Mutations in a minibinder against UPF0235 protein UU65_C0001G0069

Target, UPF0235 protein UU65_C0001G0069: MKITVKVTPNARDNLVIPIEDDFRVRVTAPAGKGQANAKVIELISEYFKVPKSKVEIISGWNFREKIVKIETDEDK

Starting binder: SLRAFIVMAVDVLDALERRGISPEVARRVQDLLRRLAEAVRAGDRREIRRLVEGSRDELRRLRRFLRRHRQ

Backbone model:
């Protein structure tokens, strides 16, 4: 399963906001050194109730808009 | 539409925080978005409608203010 995520770094809170099939993700972590990306993976993992190892940013590492792959049973 | 409302609310919140304008207003919009995200996740259409209708005019006014002062 793949989702599009738009990330706001340096936000006042950590929050996952569903917008139909897309997501807005607010993280308190700064953008640099992969800190925001690590928190995005954590929050998406918690939102979909899957292990972090099943969540991967596959596009947009250095951009606010990212494609995130989530491995689910439906991928089999 | 619900999508348009959520996009507006997130954009307003992000702008308020980025510009450091009205921390108490930003907190209210943040709380609105948290409740709305929970209602969407739960499929609670009545709560979604309540939150959207209760906040739409304030968010539109905030968006107009931010656009006027987007410096």

All structures were predicted and all effects came from comparing the predicted interfaces, so nothing here was measured.

1. Mutating binder aspartate 11 to threonine left the parent, here the starting design, as the better predicted binder. Asp11, in the first helix, had formed a salt bridge with target Arg24, whereas the neutral Thr11 made no consistent contact. Losing that charge pair probably explained the decline.

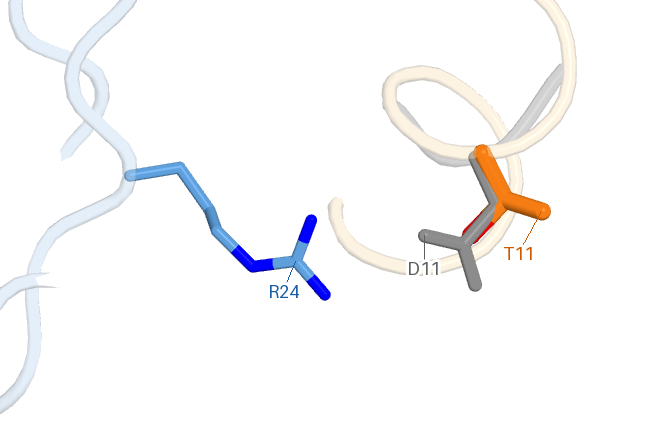
Binder aspartate 11 (gray, old side chain) to threonine (orange, new side chain), with target Arg24 (blue). The close-ups each come from a single predicted structure, whose polar contacts are dashed; the text counts only contacts that most of the models share.

2. Given isoleucine 6 to histidine, the binder was expected to bind far worse than the parent. Ile6, in the first helix, had rested against target Ile19, and with His6 the binder could not be placed reliably. A polar ring was presumably a poor partner for this aliphatic surface.

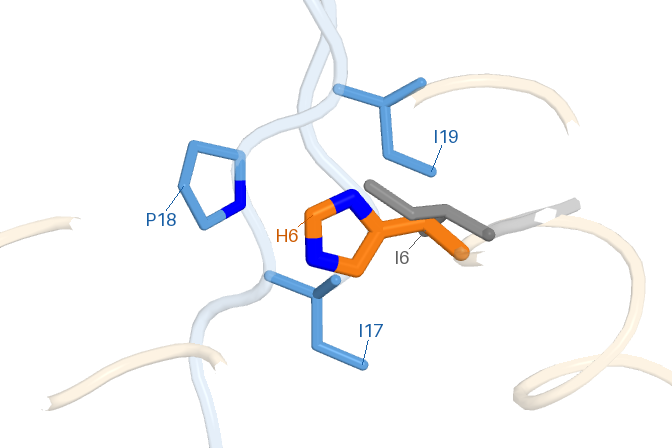
Isoleucine 6 to histidine, with target Ile17, Pro18 and Ile19.

3. After valine 7 to asparagine, predicted binding moved upward, and this candidate became the parent. Val7, in the first helix, had only grazed target Ile19 and Arg24, while the Asn7 amide hydrogen bonded to Arg24. Binder Asp14 also gained a salt bridge to target Arg24, and binder Ile6 reached target Ile17, although binder Arg3 stopped packing against target Glu20. Fuller polar pairing around the target arginine was the likely benefit.

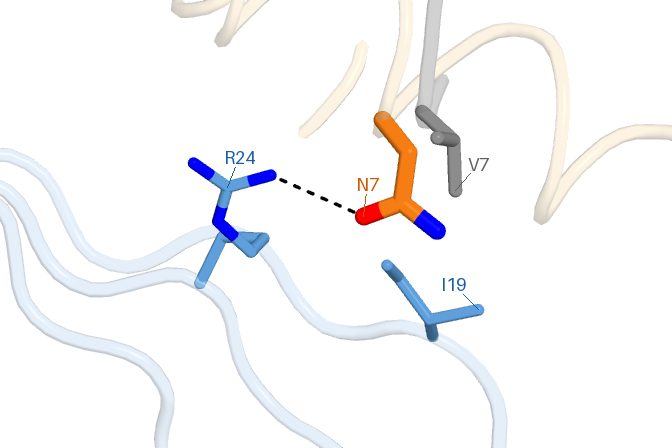
Valine 7 to asparagine, with target Ile19 and Arg24.

4. Changing valine 40 to isoleucine seemed to do little to predicted binding, and the parent was kept. Both side chains lay against target Pro18 from the second helix. Neither the extra carbon nor a new contact between binder Val10 and target Arg26 brought an evident advantage.

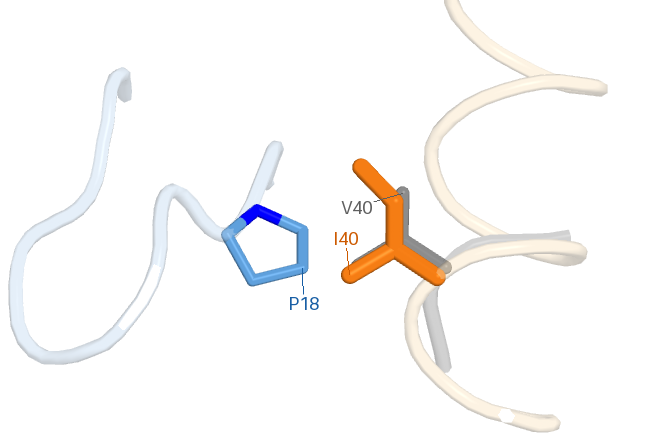
Valine 40 to isoleucine, with target Pro18.

5. With arginine 3 to glutamate, the modelled binder held the target far less firmly than the parent did. Arg3, early in the first helix, had formed salt bridges with target Glu20 and Asp22 while leaning on Ile19. Glu3 kept only the packing. The reversed charge probably turned attraction to this acidic patch into repulsion.

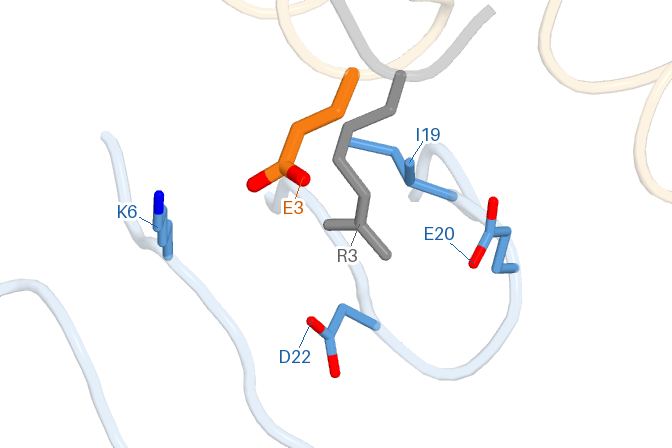
Arginine 3 to glutamate, with target Lys6, Ile19, Glu20 and Asp22.

6. The asparagine 7 to glutamine candidate fell far short of the parent in predicted binding. The hydrogen bond to target Arg24 gave way to a glancing contact. Glutamine carries the same amide one carbon farther out, which suggested that the placement of this group mattered.

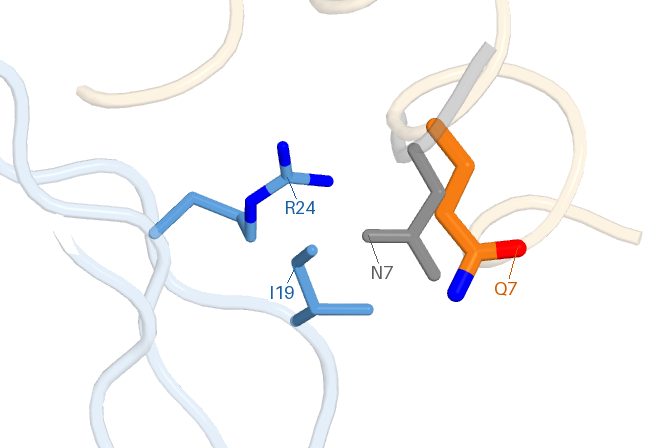
Asparagine 7 to glutamine, with target Ile19 and Arg24.

7. Mutating arginine 41 to aspartate left the parent ahead in computed binding. Arg41, in the second helix, had lain against target Tyr47 and hydrogen bonded to its backbone, close to the like charge of target Lys49. Asp41 removed that charge conflict and still packed and hydrogen bonded with the tyrosine, so the contacts did not readily explain the loss.

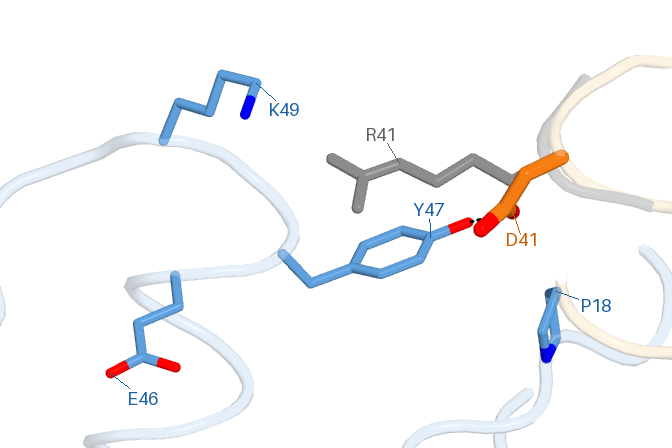
Arginine 41 to aspartate, with target Pro18, Glu46, Tyr47 and Lys49.

8. Given glutamine 30 to arginine, the binder was predicted to bind better, and the mutation joined Asn7 in a new parent. Gln30, in the second helix, had packed against target Asp13, and Arg30 extended this contact to target Arg12. Its longer reach may have helped, as may a positive charge near the aspartate, though no salt bridge appeared.

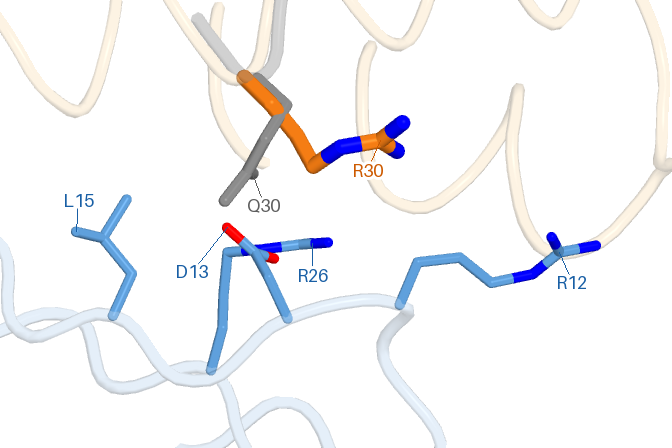
Glutamine 30 to arginine, with target Arg12, Asp13, Leu15 and Arg26.

9. After arginine 41 to lysine, modelled binding moved neither clearly up nor down, and the parent stayed. Lys41 still lay against target Tyr47, without the backbone hydrogen bond or the close approach to target Lys49. Taken with the aspartate result, this suggested that a long, basic side chain mattered more than that particular bond.

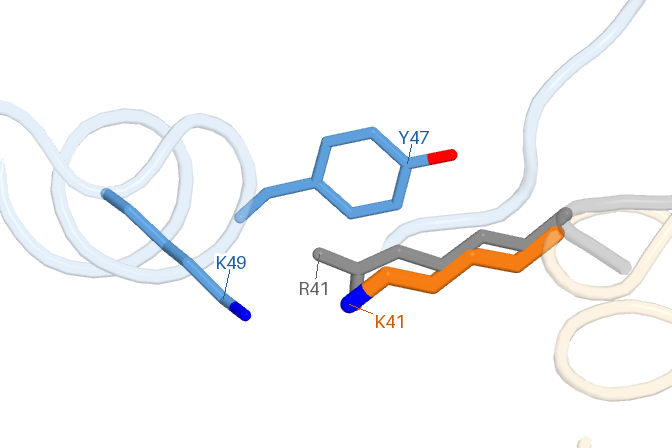
Arginine 41 to lysine, with target Tyr47 and Lys49.

10. Changing alanine 4 to glutamate made no apparent difference to predicted binding and was not carried forward. Neither residue at this first-helix position engaged the target consistently, which probably explained the tolerance. Binder Arg41 no longer sat close to target Lys49, with no evident benefit.

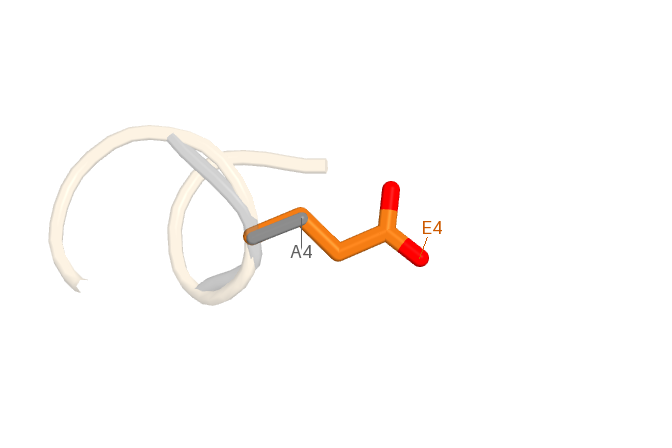
Alanine 4 to glutamate, with no target residue near enough to draw.

11. With leucine 33 to isoleucine, the modelled binder held the target about as firmly as the parent, which was retained. Both isomers met target Ile17 from the second helix. Binder Arg30 gained a salt bridge with target Asp13, binder Ile6 lost contact with target Ile17, and binder Arg41 was no longer near target Lys49. These shifts may have offset one another.

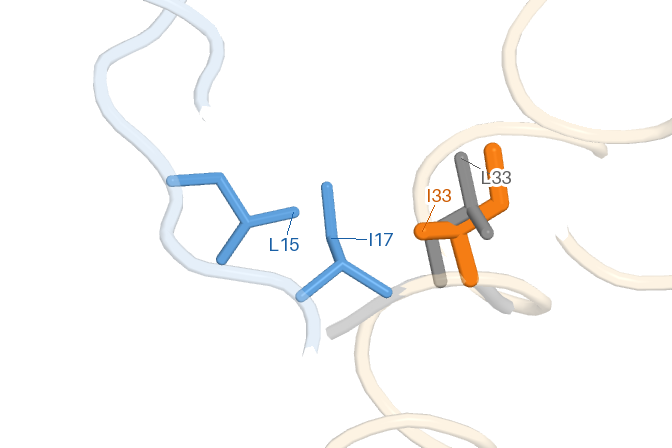
Leucine 33 to isoleucine, with target Leu15 and Ile17.

12. The valine 10 to arginine candidate greatly underperformed the parent in predicted binding. Val10, in the first helix, had sat against target Arg24, and the mutant yielded no dependable binding arrangement. A bulky cation beside that arginine plausibly brought both crowding and repulsion.

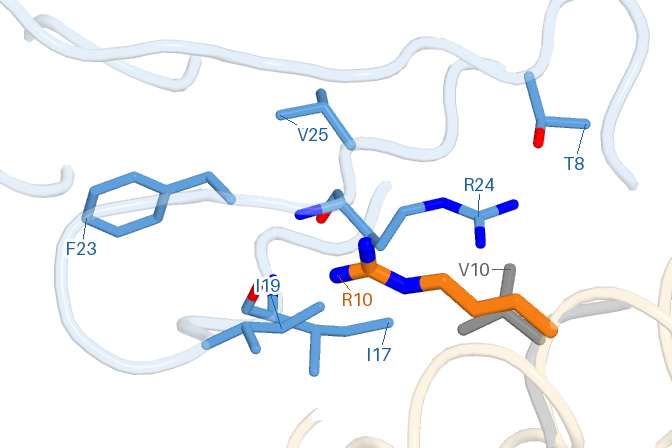
Valine 10 to arginine, overlaid on the parent's pose, with target residues including Thr8, Ile17, Ile19 and Arg24.

13. Mutating glutamate 17 to lysine left the parent as by far the better predicted binder. Binder Glu17, in the first helix, had formed a salt bridge with target Arg26, packed against target Arg12 and hydrogen bonded to its backbone. With Lys17, the binder's position became uncertain. Serving those arginines apparently mattered more than relieving the like charge near target Asp13.

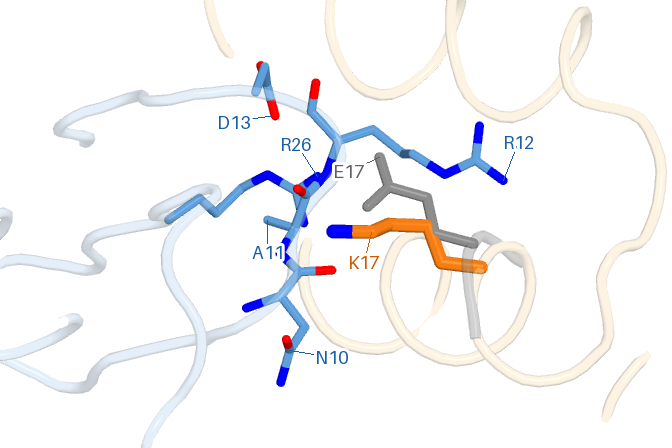
Glutamate 17 to lysine, overlaid on the parent's pose, with target residues including Arg12, Asp13 and Arg26.

14. Given leucine 13 to methionine, the binder was expected to bind much worse than the parent. Both residues rested against target Arg26 from the first helix, so the contacts left the drop unexplained. The longer methionine may have been harder to accommodate.

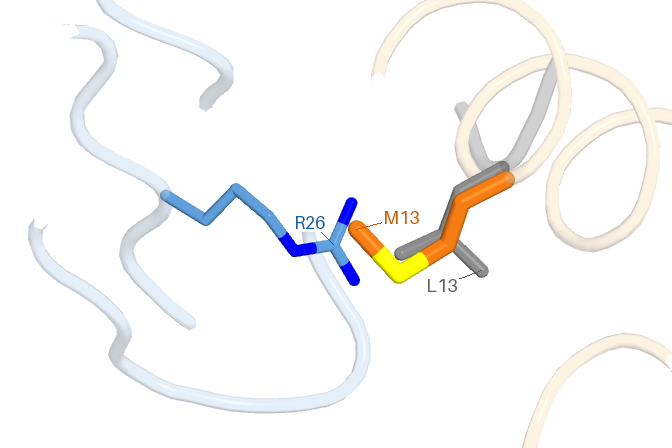
Leucine 13 to methionine, with target Arg26.

15. After asparagine 7 to serine, computed binding moved downward from the parent. Ser7 only brushed target Ile19 and Arg24, and the hydrogen bond to Arg24 was gone. Serine was probably too short to put its hydroxyl where the amide had been.

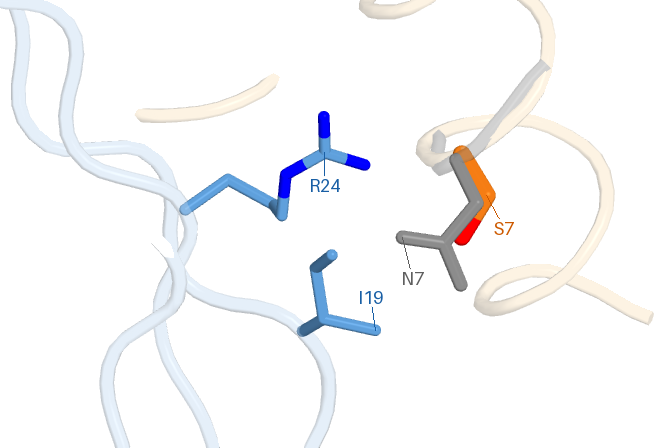
Asparagine 7 to serine, with target Ile19 and Arg24.

16. Changing isoleucine 6 to tyrosine hurt predicted binding severely. In the parent, Ile6 touched both target Ile17 and Ile19, but with Tyr6 no trustworthy complex emerged. As with histidine, a ring bearing a polar group seemed ill suited to this nonpolar patch.

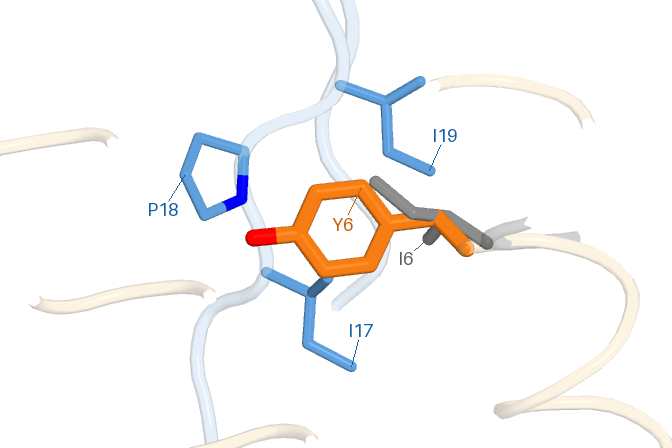
Isoleucine 6 to tyrosine, with target Ile17, Pro18 and Ile19.

17. With asparagine 7 to glutamate, the modelled binder held the target less firmly than the parent did. Despite its complementary charge, Glu7 lost the hydrogen bond to target Arg24 and merely skimmed Ile19. Binder Arg3 regained packing against target Glu20, while binder Ile6 lost it against target Ile17. Like glutamine, glutamate was perhaps too long for this site.

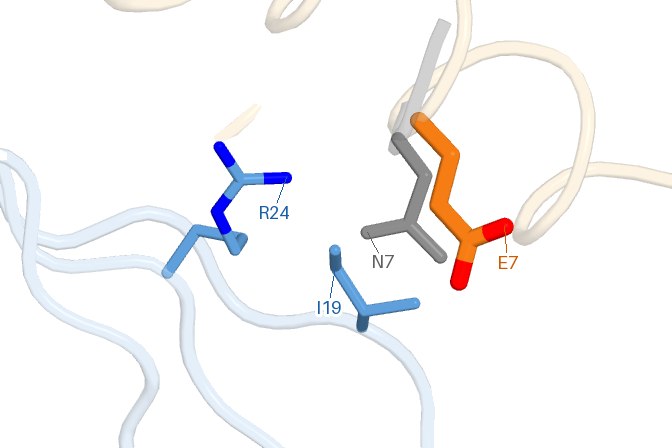
Asparagine 7 to glutamate, with target Ile19 and Arg24.

18. The leucine 13 to alanine candidate outperformed the parent in predicted binding and replaced it. Ala13 scarcely reached target Arg26, where Leu13 had packed. Binder Ile6 lost contact with target Ile17, and binder Arg30 came near the like charge of target Arg12, so the contacts did not account for the gain. One possibility, consistent with the methionine result, was that a small residue gave target Arg26 more room beside its acidic partners.

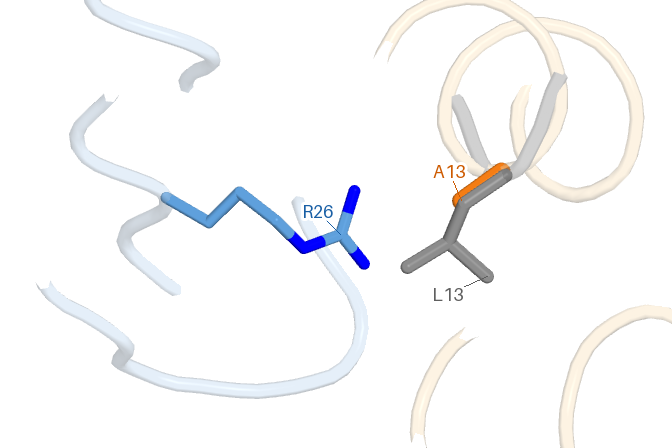
Leucine 13 to alanine, with target Arg26.

The best design overall was candidate 18, which combined valine 7 to asparagine, glutamine 30 to arginine and leucine 13 to alanine. It was predicted to bind far better than the starting design, and its interface was modelled with confidence.

Final binder: SLRAFINMAVDVADALERRGISPEVARRVRDLLRRLAEAVRAGDRREIRRLVEGSRDELRRLRRFLRRHRQ

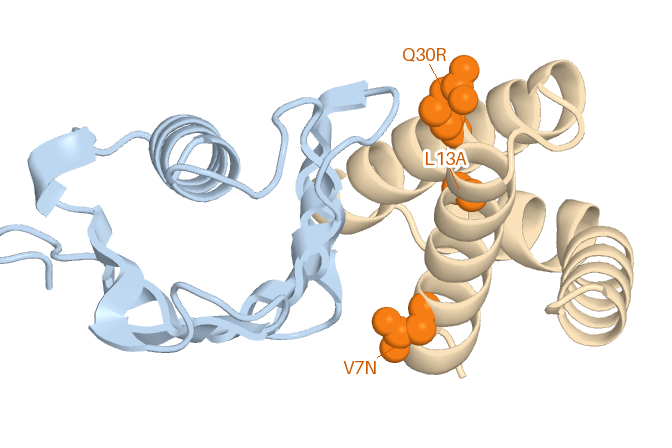
The final complex, with the target pale blue, the binder pale orange and the side chains that differ from the start as orange spheres.

The predictions favored a first helix that offered acidic and polar partners to the target's arginines. Binder Asn7, Asp11 and Asp14 engaged target Arg24, while binder Asp14 and Glu17 paired with target Arg26. Asp14 also hydrogen bonded to target Thr8, though it was never mutated. Among the residues tried, asparagine was preferred at binder position 7 and the small alanine at 13. Positive charge was favored at position 3, facing target Glu20 and Asp22, and long basic side chains suited position 30, beside target Arg12 and Asp13, and position 41, against target Tyr47.

Aliphatic side chains supplied the remaining packing, with binder Ile6, Leu33, Ala37 and Val40 covering target Ile17, Pro18 and Ile19, and binder Val10 lying against target Arg24. Isoleucine was tolerated at binder positions 33 and 40. The predictions argued most strongly against polar rings at 6, arginine at 10, charge reversal at 3 or 17, glutamine at 7 and methionine at 13. They also disfavored serine or glutamate at 7, threonine in place of the acid at 11, and aspartate at 41.